# Antibody edits against a heavy-metal-associated domain

The target is a heavy-metal-associated domain-containing protein from Bacteroidota.

Target sequence: MENKYKITGMSCGGCVSHVQKALSNVQGVSKVEVNLQDKSATIEMTKPIPLAVFKDALGNYGIENL

Starting antibody Fv, each chain numbered sequentially: VH: QVQLQESGPGLVKPSETLSLTCTVSGGFSRNYTYSWVRQPPGKGLEWIGYIFPASITDYNPSLKSRLTISVDMSKSQFSLTLSSATAADTAVYYCARLDPGPSDDLKIYWGQGTLVTVSS VL: DIVMTQSPLSLPVTPGEPASISCRSSQSLLSKNGGTYLAWYLQKPGQSPQLLIYLVSNRASGVPDRFSGSGSGTDFTLKISRVEAEDVGVYYCMQDVQIPYTFGQGTRLEIK

All structures and binding outcomes here are computed predictions rather than measurements.

## Heavy CDR3 and the light loops

Q: What does heavy Asp104Tyr/Leu106Ile do?

A: The design is a poorer predicted binder. Heavy Asp104 forms a salt bridge with target Lys39 and hydrogen bonds with Gly9 and Ser11; tyrosine only grazes Ser11. Heavy Ile106 rests against Ser11, probably too little to replace that polar network.

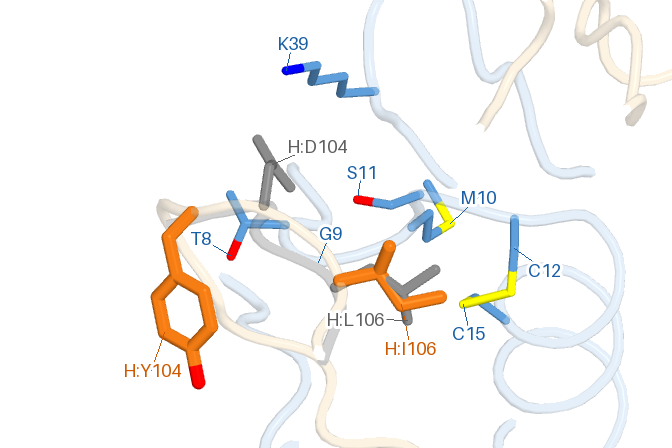
Heavy Asp104Tyr/Leu106Ile near target Gly9, Ser11 and Lys39, with old side chains gray, new ones orange and target residues blue. Throughout, dashed lines are the polar contacts of just the one model drawn; the text counts only contacts that most of the models share.

Q: How does heavy Thr33Asp with light Tyr37Phe fare?

A: The pair is predicted to be helpful and becomes the running best. Heavy Asp33 keeps threonine's hydrogen bond to target His18 and adds packing. Light Phe37 covers target Cys12, Gly13, Val16 and Leu36 as tyrosine does, so the hydroxyl seems dispensable. Either edit could explain the gain.

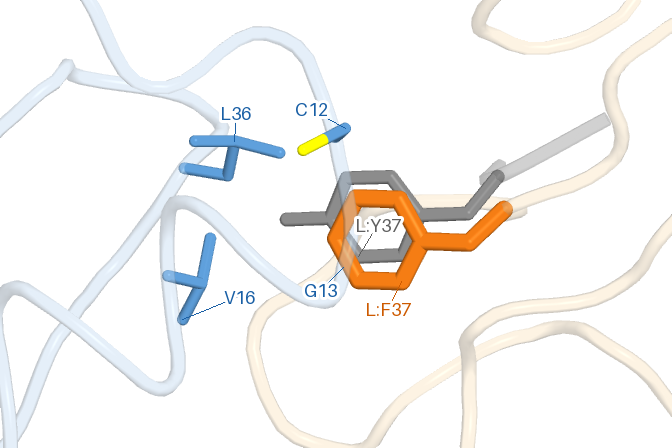
Light Tyr37Phe beside target Cys12, Gly13, Val16 and Leu36.

Q: What about light Gly34Phe/Tyr101Lys?

A: This is predicted to be harmful. Light Phe34 reaches target Asn35 and Gln37, but light Lys101 gives up most of tyrosine's contact with target Gly14. That loss, or replacing a flexible glycine, may be responsible.

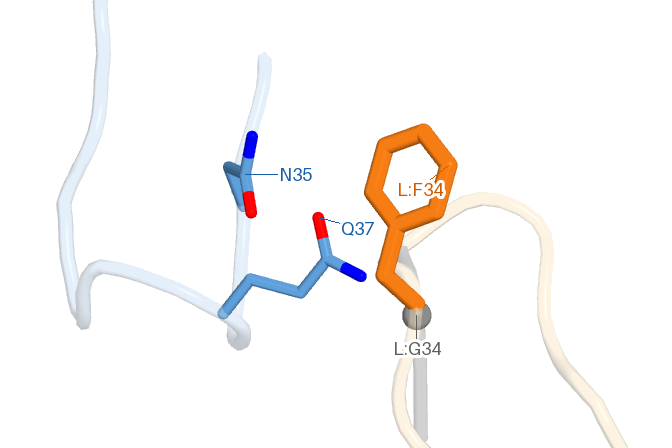
Light Gly34Phe beside target Asn35 and Gln37.

## Around target His18 and Gly13

Q: Does heavy Arg30Asn/Phe52Ser matter?

A: It is predicted to be harmless, and the running best stays. Heavy Arg30 has only a glancing contact with target Asp56 to lose, and heavy Ser52 still meets target His18, suggesting a ring is optional there.

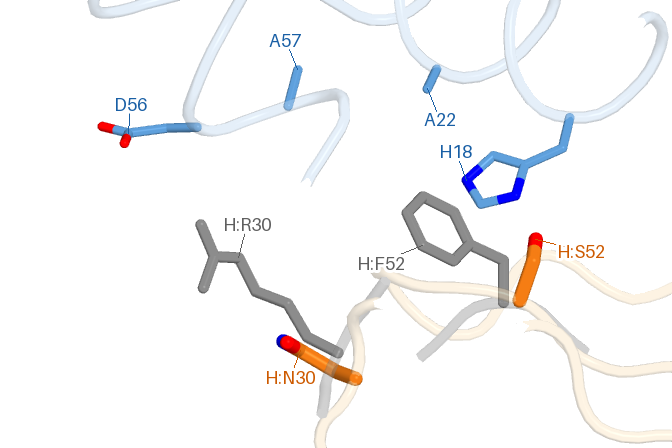
Heavy Arg30Asn/Phe52Ser near target His18 and Asp56.

Q: And heavy Phe52His with light Asp96Pro?

A: The result is a far poorer predicted binder, with no reliable placement on the target. In the running best, light Asp96 hydrogen-bonds to the backbone of target Gly13 and Gly14. Proline's side chain cannot, a plausible cause, though heavy His52 may contribute.

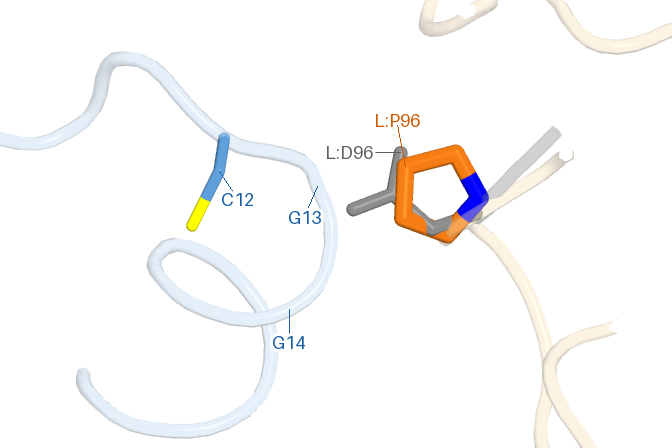
Light Asp96Pro near target Cys12, Gly13 and Gly14.

Q: What follows from heavy Pro100Phe with light Phe37Leu?

A: They are predicted to be very harmful. Heavy Phe100 retains proline's contact with target Tyr61, while light Leu37 loses target Val16 and Leu36. The smaller side chain probably underfills this hydrophobic patch.

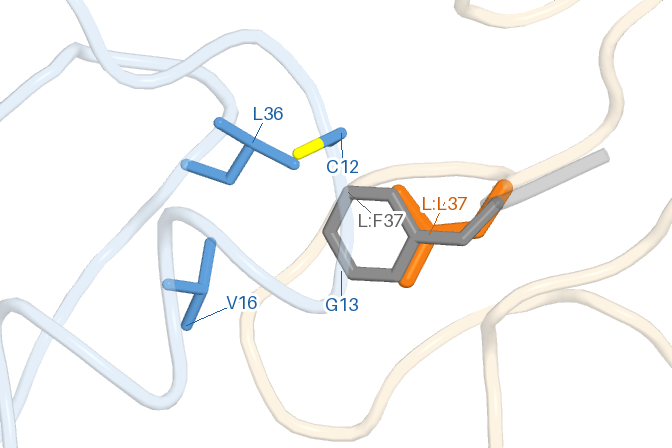
Light Phe37Leu beside target Cys12, Gly13, Val16 and Leu36.

Q: How does light Gly35Ile/Phe37Leu compare?

A: It is a much poorer predicted binder. Light Ile35 gains packing against target Leu36 and Gln37, but light Leu37 holds only Gly13. Light Asn33 also loses its backbone hydrogen bond with target Leu36, suggesting a disturbed loop.

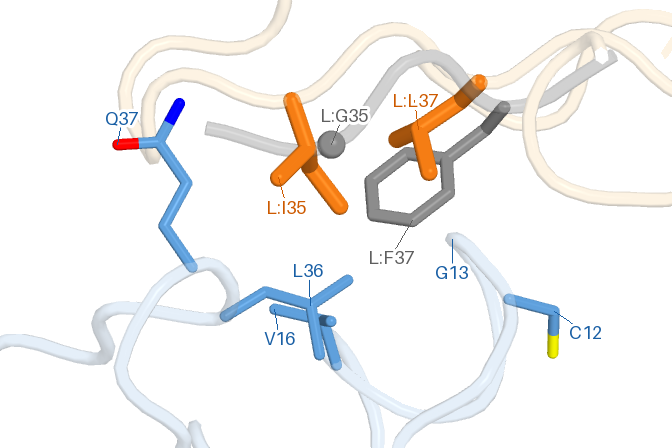
Light Gly35Ile/Phe37Leu near target Gly13, Val16, Leu36 and Gln37.

## Heavy CDR2 and the surrounding loops

Q: What happens with heavy Pro53Gln and light Ser31Thr?

A: This better predicted binder becomes the running best. Heavy Gln53 hydrogen-bonds to the backbone of target Ala57, where proline has no lasting contact, and neighbouring heavy Phe52 gains target Tyr61. Light 31 stays clear of the target, so glutamine is the likelier, though unproven, contributor.

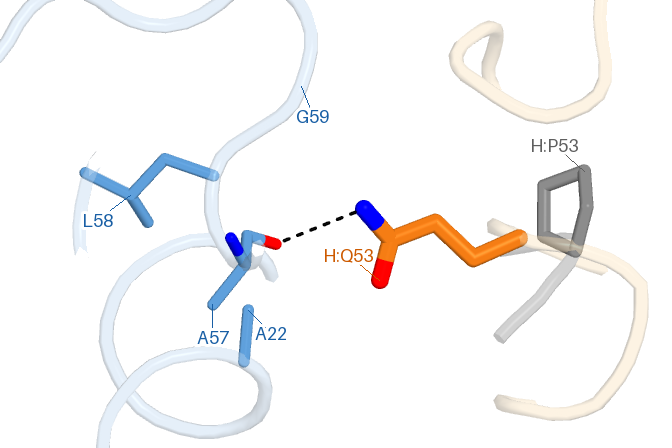
Heavy Pro53Gln near target Ala57, Leu58 and Gly59.

Q: What does heavy Asp58Tyr/Asp105Thr bring?

A: The edits are predicted to be strongly harmful. Heavy Tyr58 trades a salt bridge with target Lys21 for packing on His18. Heavy Asp105 has just a faint contact with target Ser11 to lose, so the missing charge pair is the likelier cause.

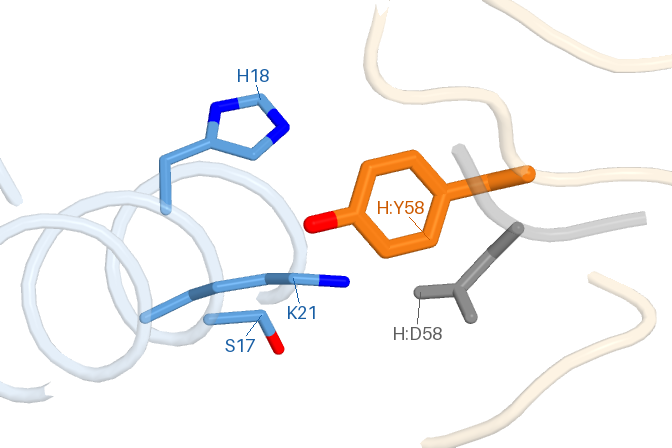
Heavy Asp58Tyr near target Ser17, His18 and Lys21.

Q: How about heavy Asn31Asp/Leu106Tyr?

A: Predicted binding is about the same, and neither edit is kept. Heavy Asp31 rests on target Gly59 as asparagine does. Heavy Tyr106 sits more closely against target Ser11 and Cys12 than leucine, without net benefit.

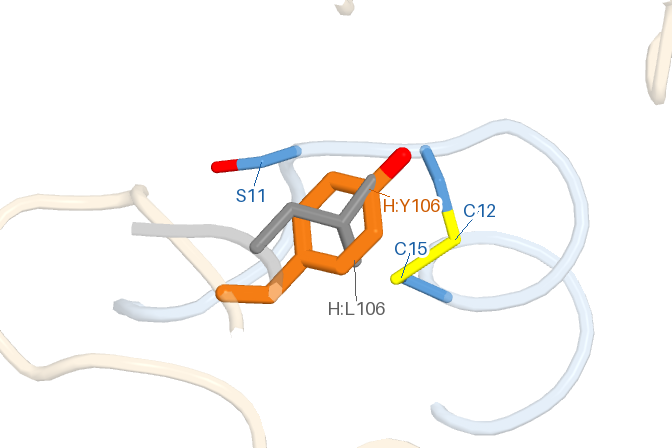
Heavy Leu106Tyr beside target Ser11, Cys12 and Cys15.

Q: Where does heavy Asp104His with light Phe37Tyr lead?

A: To a poorer predicted binder. Heavy His104 keeps the backbone hydrogen bond to target Ser11 but loses the Gly9 bond and Lys39 salt bridge. Light Tyr37 preserves the ring's contacts, which points toward the missing carboxylate.

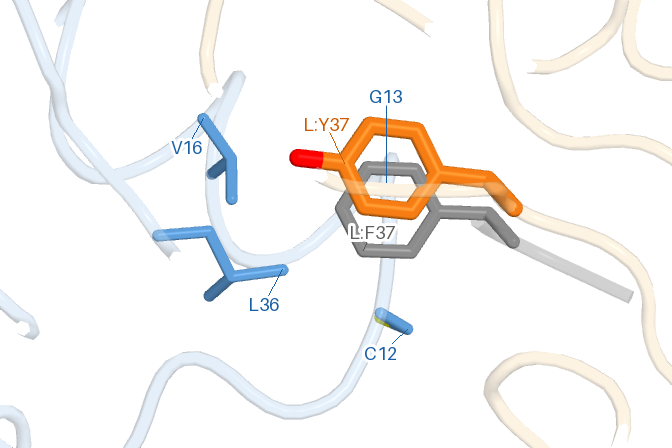
Light Phe37Tyr beside target Cys12, Gly13, Val16 and Leu36.

Q: What comes of heavy Phe52Trp/Pro100Ser?

A: They are predicted to be harmless but no improvement, and are not carried forward. Heavy Trp52 adds target Ala22, while heavy Ser100 exchanges contact with target Asn60 for a hydrogen bond to Gly9's backbone. Heavy Ile56 loses target Lys21, so gains and losses may cancel.

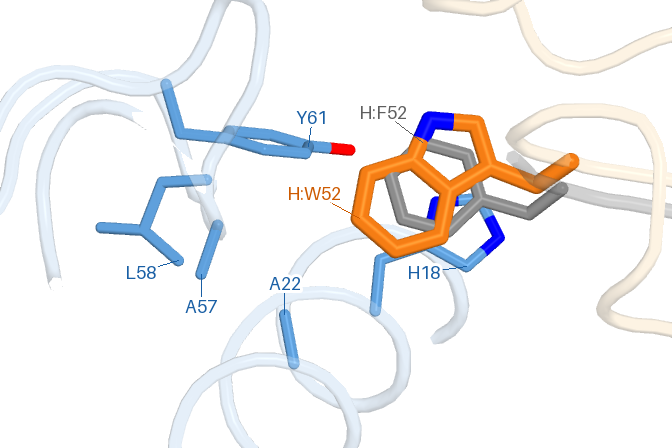
Heavy Phe52Trp near target His18, Ala22 and Tyr61.

Q: And heavy Tyr32Gln/Phe52Thr?

A: The design is a poorer predicted binder. Heavy Gln32, like tyrosine, only brushes the target. Heavy Thr52 keeps target His18 but loses Tyr61, and heavy Gln53 loses its bond to target Ala57. Since serine is tolerated at heavy 52 earlier, small size alone is an unconvincing explanation.

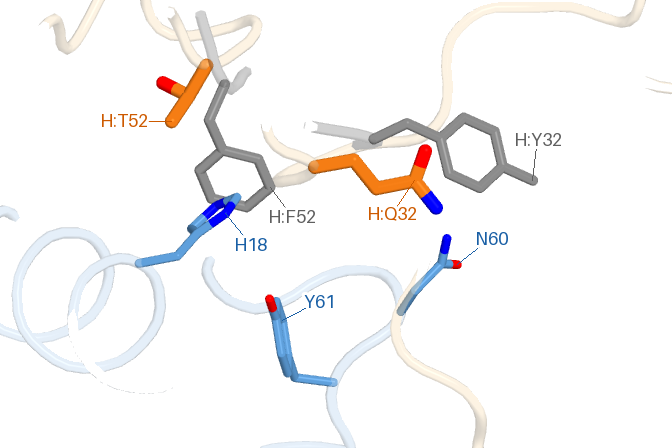
Heavy Tyr32Gln/Phe52Thr near target His18, Asn60 and Tyr61.

Q: How does heavy Asp33Trp/Phe52Trp fare?

A: It is predicted to be very harmful. Heavy Trp33 hydrogen-bonds to target Tyr61 instead of His18, and heavy Trp52 spreads onto target Ala22 and Leu58. Trp52 is tolerated in another pairing, so losing aspartate's bond or crowding two large rings together seems more likely at fault.

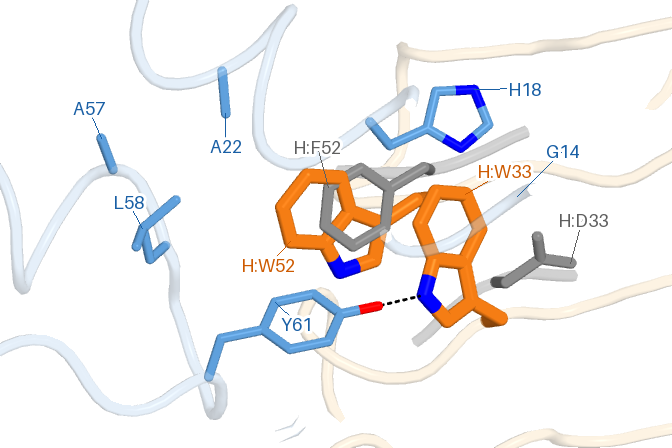
Heavy Asp33Trp/Phe52Trp around target His18, Ala22, Leu58 and Tyr61.

Q: What about heavy Tyr50Ser with light Phe37Leu?

A: This makes a poorer predicted binder. Heavy Ser50 gives up tyrosine's packing on target His18 and hydrogen bond to Lys21. Light Leu37 again misses target Val16. Both losses could matter.

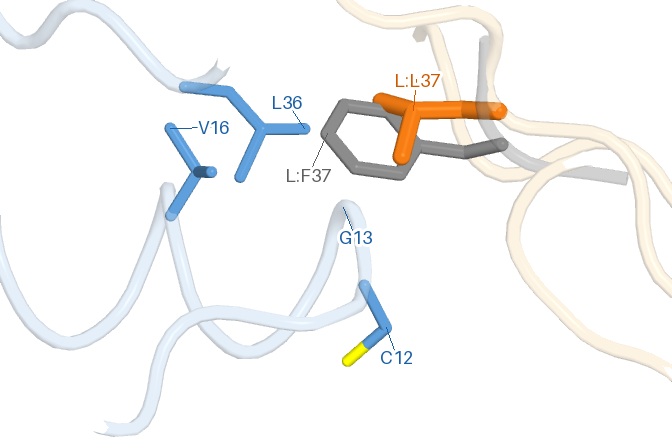
Light Phe37Leu near target Cys12, Gly13, Val16 and Leu36.

## Facing target Asn60, Gln37 and Lys21

Q: What does heavy Ser29Asp/Pro100Phe do?

A: The pair is predicted to be helpful and becomes the running best. Heavy Asp29 hydrogen-bonds to target Asn60, unlike serine, and heavy Asn31 and Tyr32 also close in on it. Heavy Phe100 keeps target Tyr61 and swaps Asn60 for His18. The credit cannot be divided, but Phe100's earlier poor showing probably reflects its partner, light Phe37Leu.

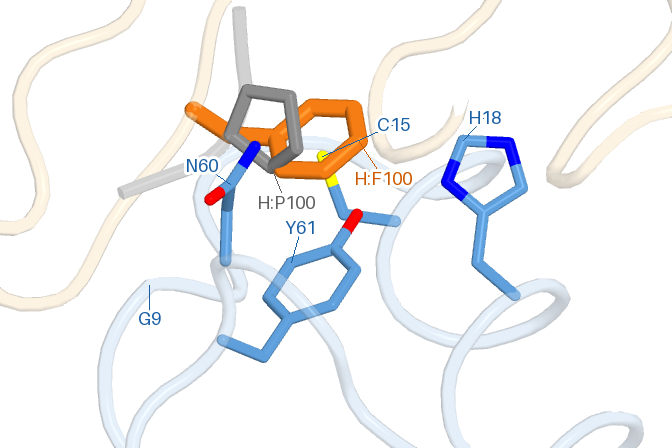
Heavy Pro100Phe near target His18, Asn60 and Tyr61.

Q: How does light Gly34Glu/Phe37Tyr compare?

A: It is a poorer predicted binder. Light Glu34 reaches target Gln37 and light Tyr37 keeps the ring's contacts, but light Asn33 stops packing against target Val34 and Leu36. Replacing glycine may reshape the loop, though the added hydroxyl could also contribute.

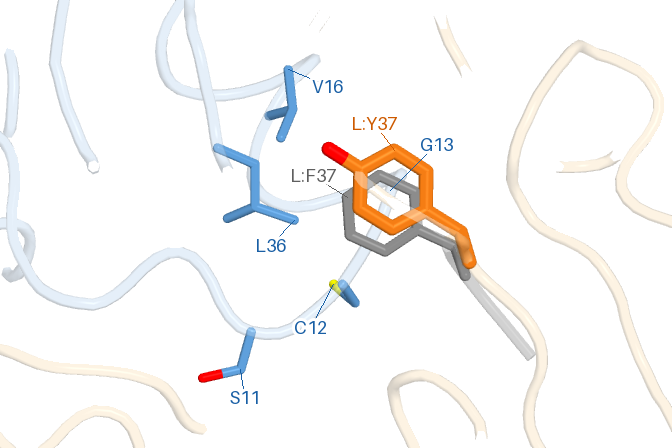
Light Phe37Tyr near target Cys12, Gly13, Val16 and Leu36.

Q: What results from heavy Asp58Asn with light Gly35Lys?

A: A far poorer predicted binder, whose position on the target is uncertain. Neutral asparagine cannot form heavy Asp58's salt bridge with target Lys21, and lysine adds bulk where light Gly35 skims target Leu36. Either could be responsible.

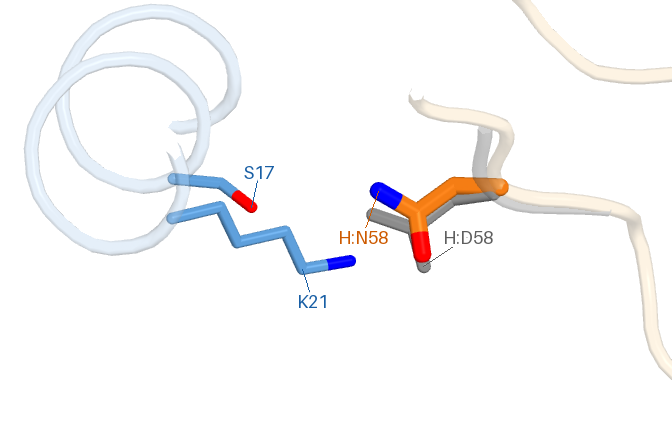
Heavy Asp58Asn, laid onto the earlier design's pose, near target Ser17 and Lys21.

## The whole interface

The overall best carries heavy Ser29Asp/Thr33Asp/Pro53Gln/Pro100Phe and light Ser31Thr/Tyr37Phe. It is a far better predicted binder than the start, with a confidently modelled interface.

Final sequence: VH: QVQLQESGPGLVKPSETLSLTCTVSGGFDRNYDYSWVRQPPGKGLEWIGYIFQASITDYNPSLKSRLTISVDMSKSQFSLTLSSATAADTAVYYCARLDFGPSDDLKIYWGQGTLVTVSS VL: DIVMTQSPLSLPVTPGEPASISCRSSQSLLTKNGGTFLAWYLQKPGQSPQLLIYLVSNRASGVPDRFSGSGSGTDFTLKISRVEAEDVGVYYCMQDVQIPYTFGQGTRLEIK

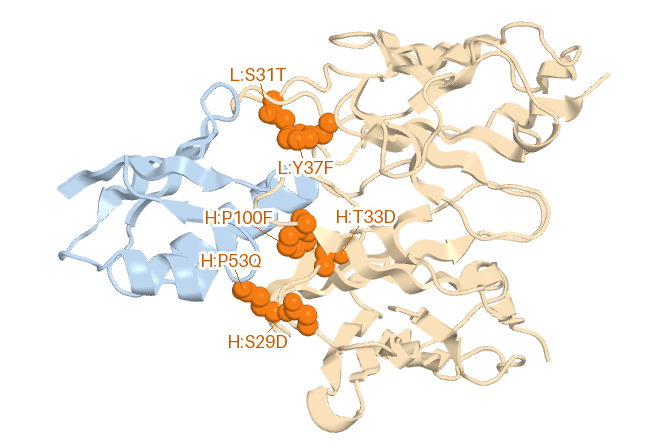
The final complex, with the target pale blue, the binder pale orange and side chains that differ from the start as orange spheres.

Because edits come in pairs, each position's preference is an inference. The predictions favor aspartates at the polar anchors: heavy 104 against target Lys39 and Gly9, heavy 58 against Lys21, heavy 33 against His18, and light 96 against the Gly13 and Gly14 backbone. Heavy Asp29 and Gln53 extend the hydrogen bonding to target Asn60 and Ala57.

They also favor an aromatic ring, preferably phenylalanine, at light 37 over target Cys12, Gly13, Val16 and Leu36. Heavy Tyr50, Phe52 and Phe100 surround target His18, with the last two also reaching Tyr61, although heavy 52 accepts some variation.

The predictions argue against removing the anchoring charges, shrinking light 37 to leucine, or replacing the glycines at light 34 and 35, beside light Asn33's backbone bond with target Leu36. Extra bulk and new contacts do not by themselves make a better predicted binder.